Researcher: The target is the phosphocarrier protein HPr from Chlamydiota: MKIVKKVKVKNKFGLHIRPAAAIAKILQSKKSSVFFTYKNDTVNARSVMGILSLVIKKNSIISVSVEGVDAEITMKEVTEVLNKCFEEE

The starting nanobody, numbered sequentially like the target, is: DVQLVESGGGLVQAGGSLRVSCAASGREYTITVSGWFRQAPGKEREFVAAILLKRGITYYADSVKGRFTISRDSAKNTVYLQMNSLKPEDTAVYYCAALFRRKKPKTSSGEGTDYWGQGTQVTVSS

The predicted pose of the binder on its target:
């Protein structure tokens, strides 16, 4: 099963360390492949360094591609992280 | 092939400093991001620092900000982690990691692959 969605990144400082690490951690327990595409660059969402390489700012729209047996729950949990506002303390 | 060679680990007293290095090679690849992760016994591997090689943008975990500095020597394809004010809780195996992209990608996606070094032990005694 493959699901592709365009998602607005609502993280306060964009897709920086904290949301990138949260996504990579969620995906440790998932079976689906997850890729982010931004400005013609595609990266594996399991790679913290890959996500950081995109330099995604708040309110950017990215394409999220999820493929696998658990694609629906995987997409839901990944989009929940992208919808969070991560405050630096 | 792609290789990451780490050096500089060792034993140091608390409050001391240590510098670890990671040299990378691979004729068919471009490195876009280099970084350091660490794993202490019984804990999950955690992010320490990264540098985006083209733009020079750096990232640090909160636990190391102000104490650790990541830098690069682009002429030598080498990334350094300067670790100052070391604490016993910094004791871990430190892994160099790099995101490689093929210079001639086989697909239009352009996605890269993470490569990891073998790790170098850093031990901070109290």
């Amino acid at each position: 099963m493959k699901i592709v969605k365009k998602v607005k990144v609502k993280n306060k400082f964009g897709l920086h360390i904290r949301p990138a690490a949260a996504i990579a951690k969620i995906l440790q327990s998932k079976k689906s492949s997850v890729f982010f595409t931004y400005k013609n660059d595609t990266v594996n969402a399991r790679s913290v360094m890959g996500i950081l390489s995109l330099v995604i700012k708040k309110n950017s729209i990215i394409s999220v591609s999820v493929e696998g047996v658990d694609a629906e729950i995987t997409m839901k949990e990944v989009t929940e992280v992208l919808n969070k506002c991560f405050e630096e303390e | 092939d792609v290789q990451l060679v780490e050096s500089g680990g060792g034993l140091v007293q608390a409050g001391g400093s240590l510098r670890v290095s990671c040299a990378a090679s691979g004729r068919e690849y471009t490195i876009t991001v280099s970084g350091w992760f660490r794993q202490a016994p019984g804990k999950e591997r955690e992010f320490v620092a990264a540098i985006l090689l083209k733009r020079g943008i750096t990232y640090y975990a909160d636990s190391v900000k102000g104490r650790f500095t990541i830098s690069r020597d682009s002429a030598k394809n080498t990334v350094y982690l300067q670790m100052n004010s070391l604490k016993p809780e910094d004791t871990a195996v430190y892994y160099c990691a790099a995101l490689f992209r093929r210079k001639k990608p086989k697909t239009s996606s352009g996605e890269g692959t993470d490569y990891w070094g073998q790790g170098t032990q850093v031990t901070v005694s109290s």

Modeller: All structures and binding outcomes here are computed, not measured.

Researcher: What happens with the binder's glycine 35 to lysine, leucine 52 to isoleucine and aspartate 114 to methionine?

Modeller: The modelled interaction gets far weaker, so the starting design remains the reference. Originally, Gly35 grazes target Met49, Leu52 rests against target Ser53, and Asp114 hydrogen-bonds to target Ser47. The edited binder cannot be placed reliably, so no single edit can be blamed.

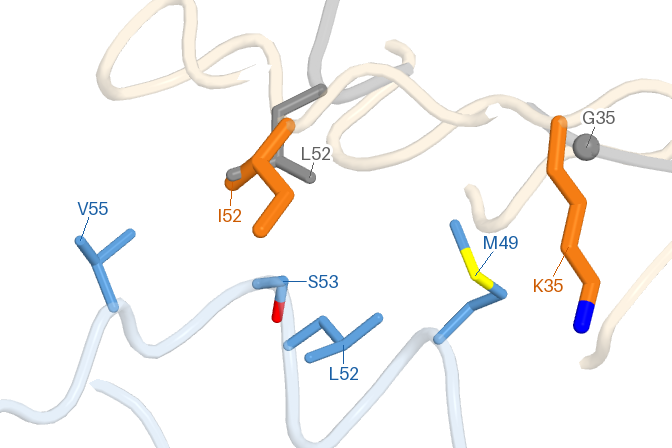
Leucine 52 to isoleucine and glycine 35 to lysine, old side chains gray and new orange, with target Met49, Leu52, Ser53 and Val55 in blue. Only one of the repeated predictions is pictured each time, with dashes for its possible hydrogen bonds; the text counts only contacts that most of the models share.

Researcher: And arginine 101 to lysine with glutamate 111 to isoleucine, in CDR3?

Modeller: This design is more likely to bind, by the model, and becomes the reference. Lys101 gives up arginine's hydrogen bond to the target's Thr42 backbone and only brushes Asp41 and Thr42. Ile111 keeps glutamate's contacts with target Phe35 and Thr42. A hydrophobic side chain may suit that aromatic ring better than a charge, though neither edit is tested alone.

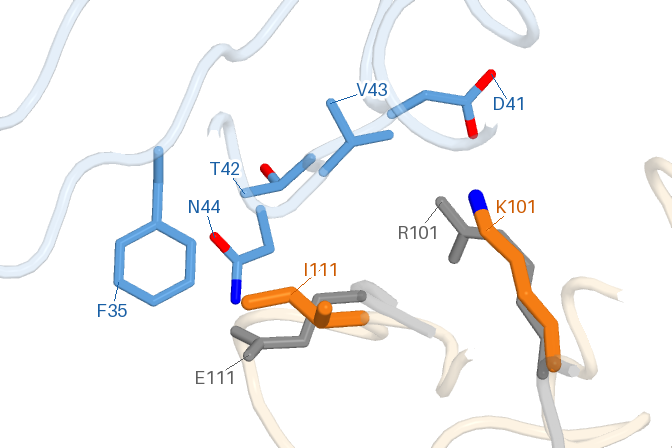
Glutamate 111 to isoleucine and arginine 101 to lysine, near target Phe35, Asp41 and Thr42.

Researcher: What about arginine 55 to threonine, in CDR2?

Modeller: Predicted binding is about unchanged, and the reference stays. A faint contact with target Val55 disappears, while binder Glu44 gains a salt bridge to target Lys25.

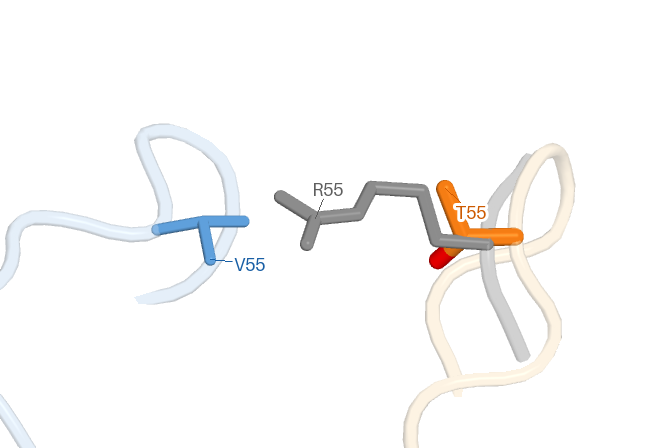
Arginine 55 to threonine, beside target Val55.

Researcher: How does tyrosine 29 to serine fare?

Modeller: It strengthens the modelled interaction and is carried forward. Neither residue at this CDR1 position touches the target consistently, so contacts don't explain the gain.

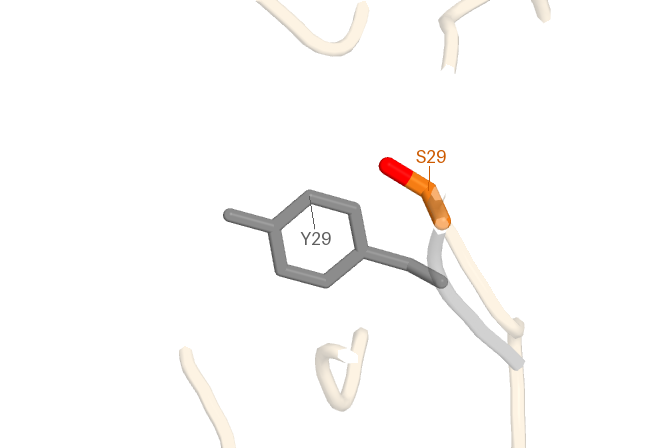
Tyrosine 29 to serine, with no target residue close enough to draw.

Researcher: And nearby, isoleucine 31 to leucine?

Modeller: The model sees no real difference, so Ile31 stays. Neither isomer makes a lasting target contact, although binder Val33 loses touch with target Ser53.

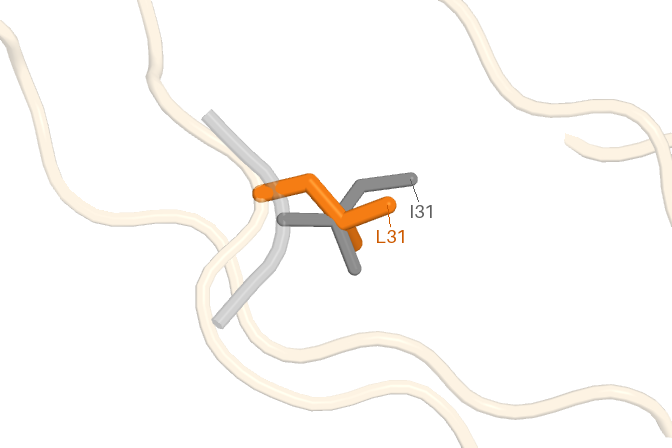
Isoleucine 31 to leucine, with no target residue in range.

Researcher: Suppose we combine arginine 55 to tyrosine with lysine 104 to serine?

Modeller: The modelled interaction gets weaker, and both are dropped. Tyrosine lies against target Val55, as arginine does in this comparison, and CDR3 position 104 has no regular contact either way. Each edit removes a positive charge, but the contacts reveal no cause.

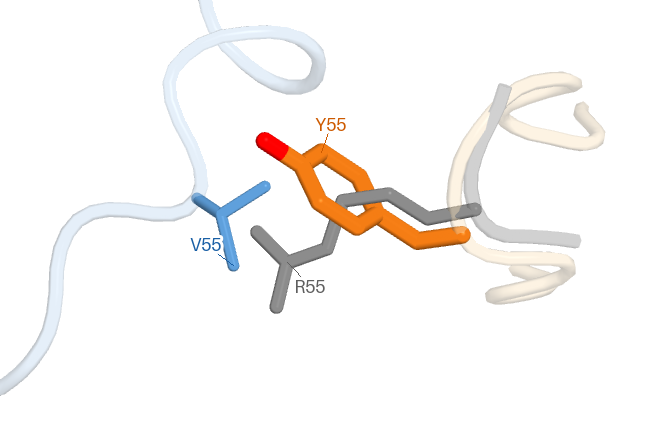
Arginine 55 to tyrosine, beside target Val55.

Researcher: What of threonine 30 to arginine, leucine 52 to asparagine and glycine 112 to proline?

Modeller: Predicted binding holds about level, leaving the reference in place. Position 30 stays off the interface. Asn52 only skims target Ser53 and Val55, and binder Tyr59 loses target Ile17. Meanwhile, Pro112 reaches target Val43, binder Leu99 meets target Gly50, and binder Lys101 forms a salt bridge with target Asp41. Gains and losses may cancel.

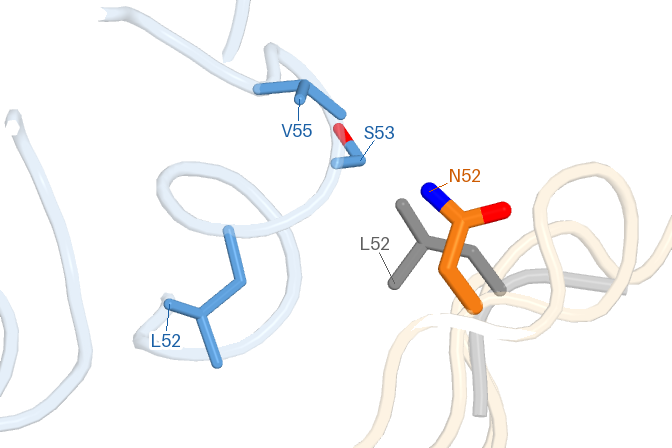
Leucine 52 to asparagine, near target Leu52, Ser53 and Val55.

Researcher: Then what does leucine 52 to asparagine do alone?

Modeller: It makes the design far less likely to bind, by the model, and is discarded. Asparagine trades leucine's fit against target Ser53 for a hydrogen bond to the target's Leu52 backbone, a residue that binder Phe47 stops touching. The Lys101 salt bridge appears again. Nonpolar packing seems worth more here than those polar gains, and the previous step's other edits probably masked the cost.

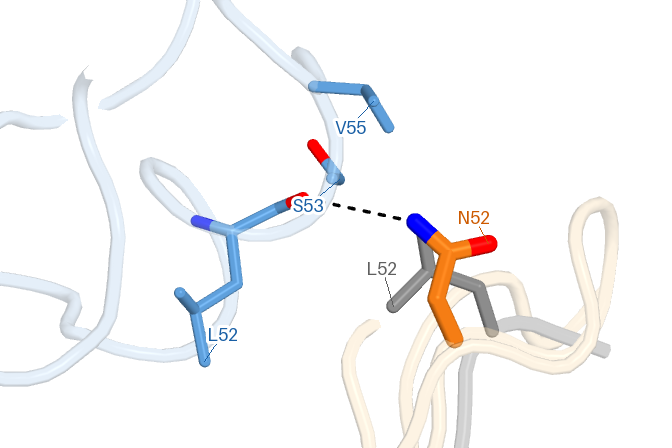
Leucine 52 to asparagine, with target Leu52, Ser53 and Val55.

Researcher: And threonine 30 to serine, leucine 52 to asparagine and aspartate 114 to glutamate together?

Modeller: The modelled interaction becomes much weaker, so none is kept. Ser30, like threonine, makes no steady contact. Asn52 sits loosely, and binder Phe47 again loses target Leu52. Glu114 keeps the hydrogen bond to target Ser47 but lacks aspartate's contact with Met49. Asparagine could account for the drop by itself.

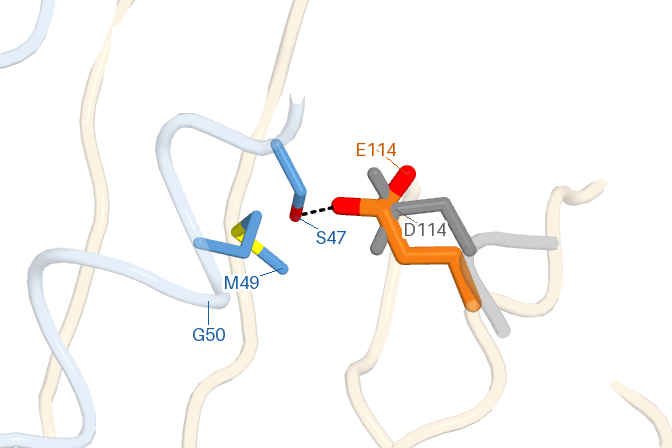
Aspartate 114 to glutamate, near target Ser47, Met49 and Gly50.

Researcher: What if serine 34 to methionine accompanies leucine 52 to asparagine?

Modeller: Binding is less likely, by the model, and the reference stands. Met34, in CDR1, loses serine's slight touch on target Met49. Asn52 is again loose, and binder Phe47 parts from target Leu52. Binder Leu99 and Lys101 engage target Gly50 and Asp41, perhaps softening the loss.

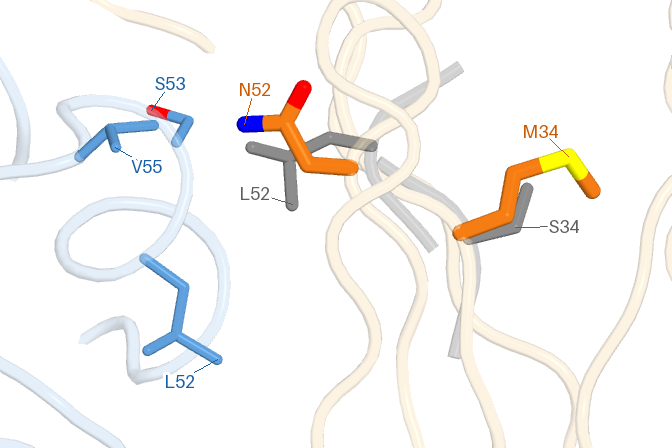
Leucine 52 to asparagine and serine 34 to methionine, near target Leu52, Ser53 and Val55.

Researcher: How about arginine 55 to tyrosine with lysine 103 to isoleucine?

Modeller: This pair weakens the modelled interaction and is left behind. Tyr55 touches target Val55 more lightly than arginine, and CDR3 position 103 has no steady contact before or after. Binder Lys101's salt bridge to target Asp41 doesn't rescue it. Tyrosine is suspect, appearing in both weaker pairs, but each also loses a lysine.

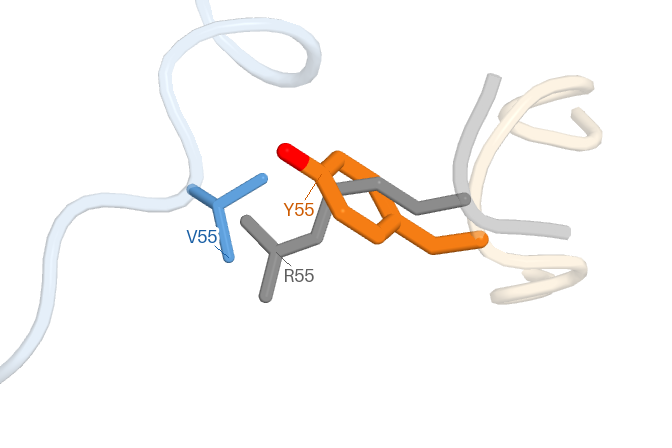
Arginine 55 to tyrosine, next to target Val55.

Researcher: What comes of tyrosine 59 to tryptophan, glycine 110 to histidine and isoleucine 111 to serine?

Modeller: The modelled interaction is weaker, so we keep the reference. In CDR2, Trp59 still touches target Leu52 but loses tyrosine's hydrogen bond to that backbone and its contact with Ile17. His110 reaches target Phe35 and Thr42, where glycine only grazes Thr42. Ser111 keeps target Phe35 and swaps Thr42 for Val43, offering less hydrophobic surface. Either replacement at 59 or 111 could plausibly be costly.

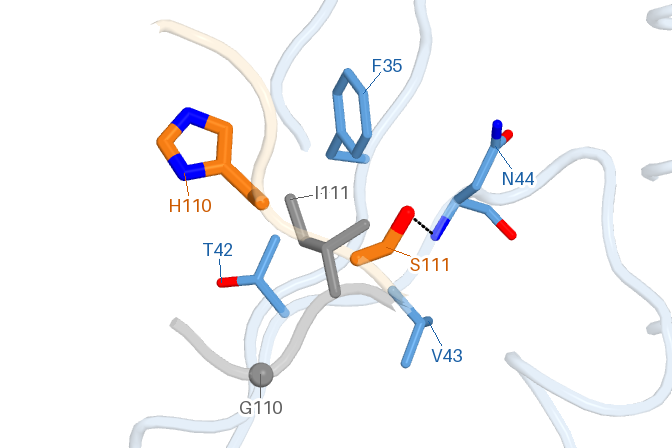
Isoleucine 111 to serine and glycine 110 to histidine, near target Phe35, Thr42 and Val43.

Researcher: And aspartate 114 to glutamate by itself?

Modeller: By the model it is less likely to bind, so aspartate stays. Both residues hydrogen-bond to target Ser47 and touch Met49. With charge and contacts preserved, I infer that the longer, more flexible side chain fits less well.

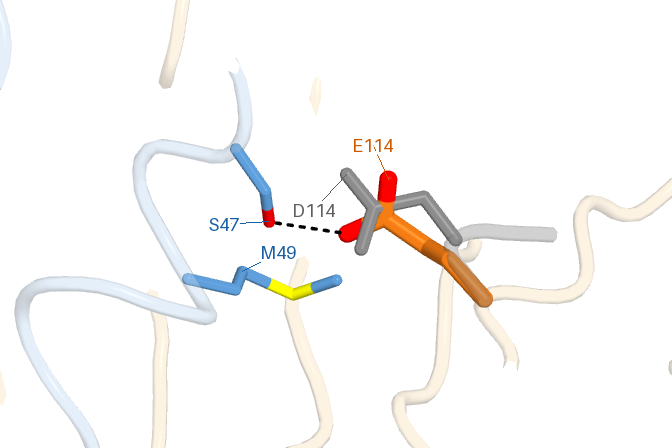
Aspartate 114 to glutamate, beside target Ser47 and Met49.

Researcher: What about threonine 30 to arginine, lysine 106 to arginine and glycine 112 to proline?

Modeller: The modelled interaction gets stronger, making this the reference. Positions 30 and 106 have no lasting target contacts, old or new. Pro112 nestles against target Val43, which glycine doesn't, and binder Leu99 gains target Gly50. Proline may add nonpolar contact while stiffening CDR3, though its share isn't isolated.

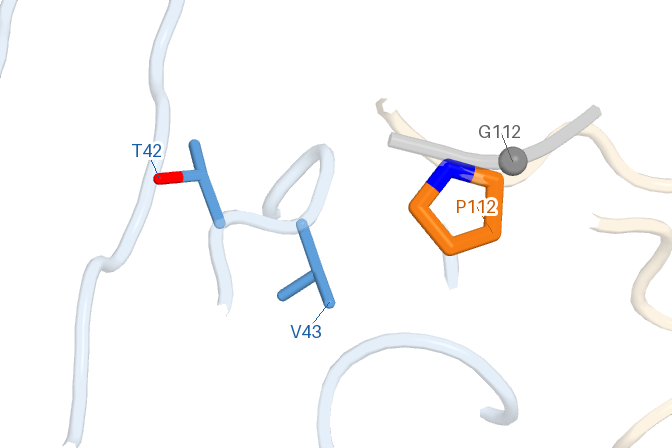
Glycine 112 to proline, near target Thr42 and Val43.

Researcher: And leucine 99 to phenylalanine with isoleucine 111 to histidine?

Modeller: These weaken the modelled interaction and aren't adopted. Phe99 adds target Ser53 to leucine's Met49 and Gly50, and binder Lys101 and Pro105 settle against target Asp41 and Thr42. But His111 loses isoleucine's hold on target Phe35, Thr42 and Val43, which probably outweighs those additions.

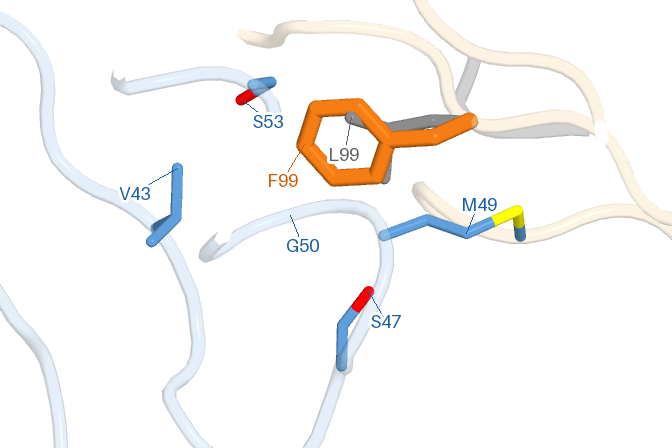
Leucine 99 to phenylalanine, near target Met49, Gly50 and Ser53.

Researcher: What do leucine 52 to arginine and proline 112 to leucine give?

Modeller: A design less likely to bind, by the model, so the reference holds. Leu112 keeps target Val43, adds Asp41 and makes a backbone hydrogen bond with Thr42. Arg52, however, only skims target Ser53 and Val55, while binder Phe47, Ile57 and Tyr59 lose target Leu52, Val55 and Ile17 respectively. A charge may disrupt this hydrophobic patch, and new contacts elsewhere apparently don't compensate.

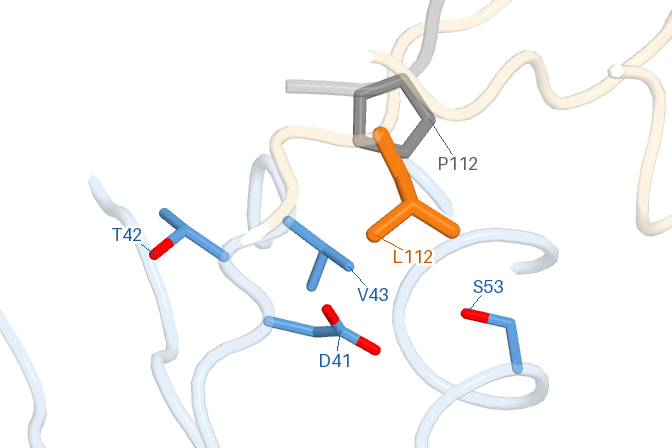
Proline 112 to leucine, near target Asp41, Thr42 and Val43.

Researcher: Which design is best overall?

Modeller: The one carrying Ser29, Arg30, Lys101, Arg106, Ile111 and Pro112. Its modelled interaction is far stronger than the starting design's, with a confidently predicted interface: DVQLVESGGGLVQAGGSLRVSCAASGRESRITVSGWFRQAPGKEREFVAAILLKRGITYYADSVKGRFTISRDSAKNTVYLQMNSLKPEDTAVYYCAALFKRKKPRTSSGIPTDYWGQGTQVTVSS

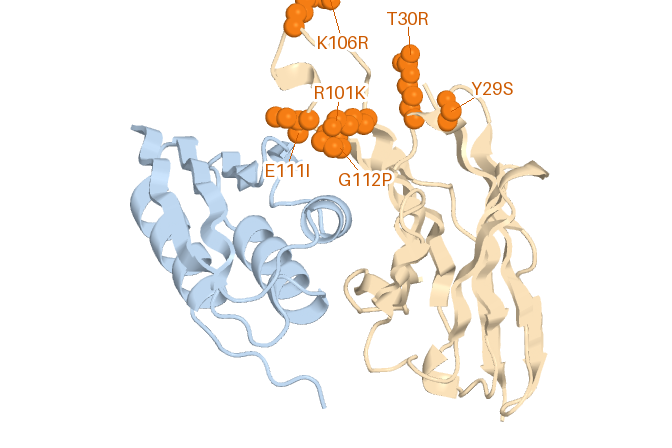
The final complex, target pale blue and binder pale orange, with changed side chains as orange spheres.

Researcher: So what does this target want?

Modeller: The predictions favor hydrophobic coverage. Binder Val33, Phe37, Ala97 and Leu99 surround target Met49, while Phe47 and Tyr59 cover target Ile17 and Leu52. Binder Leu52 and Ile57 meet target Ser53 and Val55. Nonpolar Ile111 and Pro112 cover the target's strand surface at Phe35, Thr42 and Val43.

Among polar contacts, they favor the short Asp114 against target Ser47. Binder Lys101 and Asp62 form salt bridges with target Asp41 and Arg18, though the first also appears in weaker designs and Asp62 lies near the target's like-charged Glu88. Small Ser29 is preferred over tyrosine without any direct contact.

The clearest edits to avoid are asparagine at 52 and glutamate at 114. On evidence from combined edits only, the predictions also disfavor arginine at 52, tyrosine at 55, tryptophan at 59 and polar replacements for Ile111.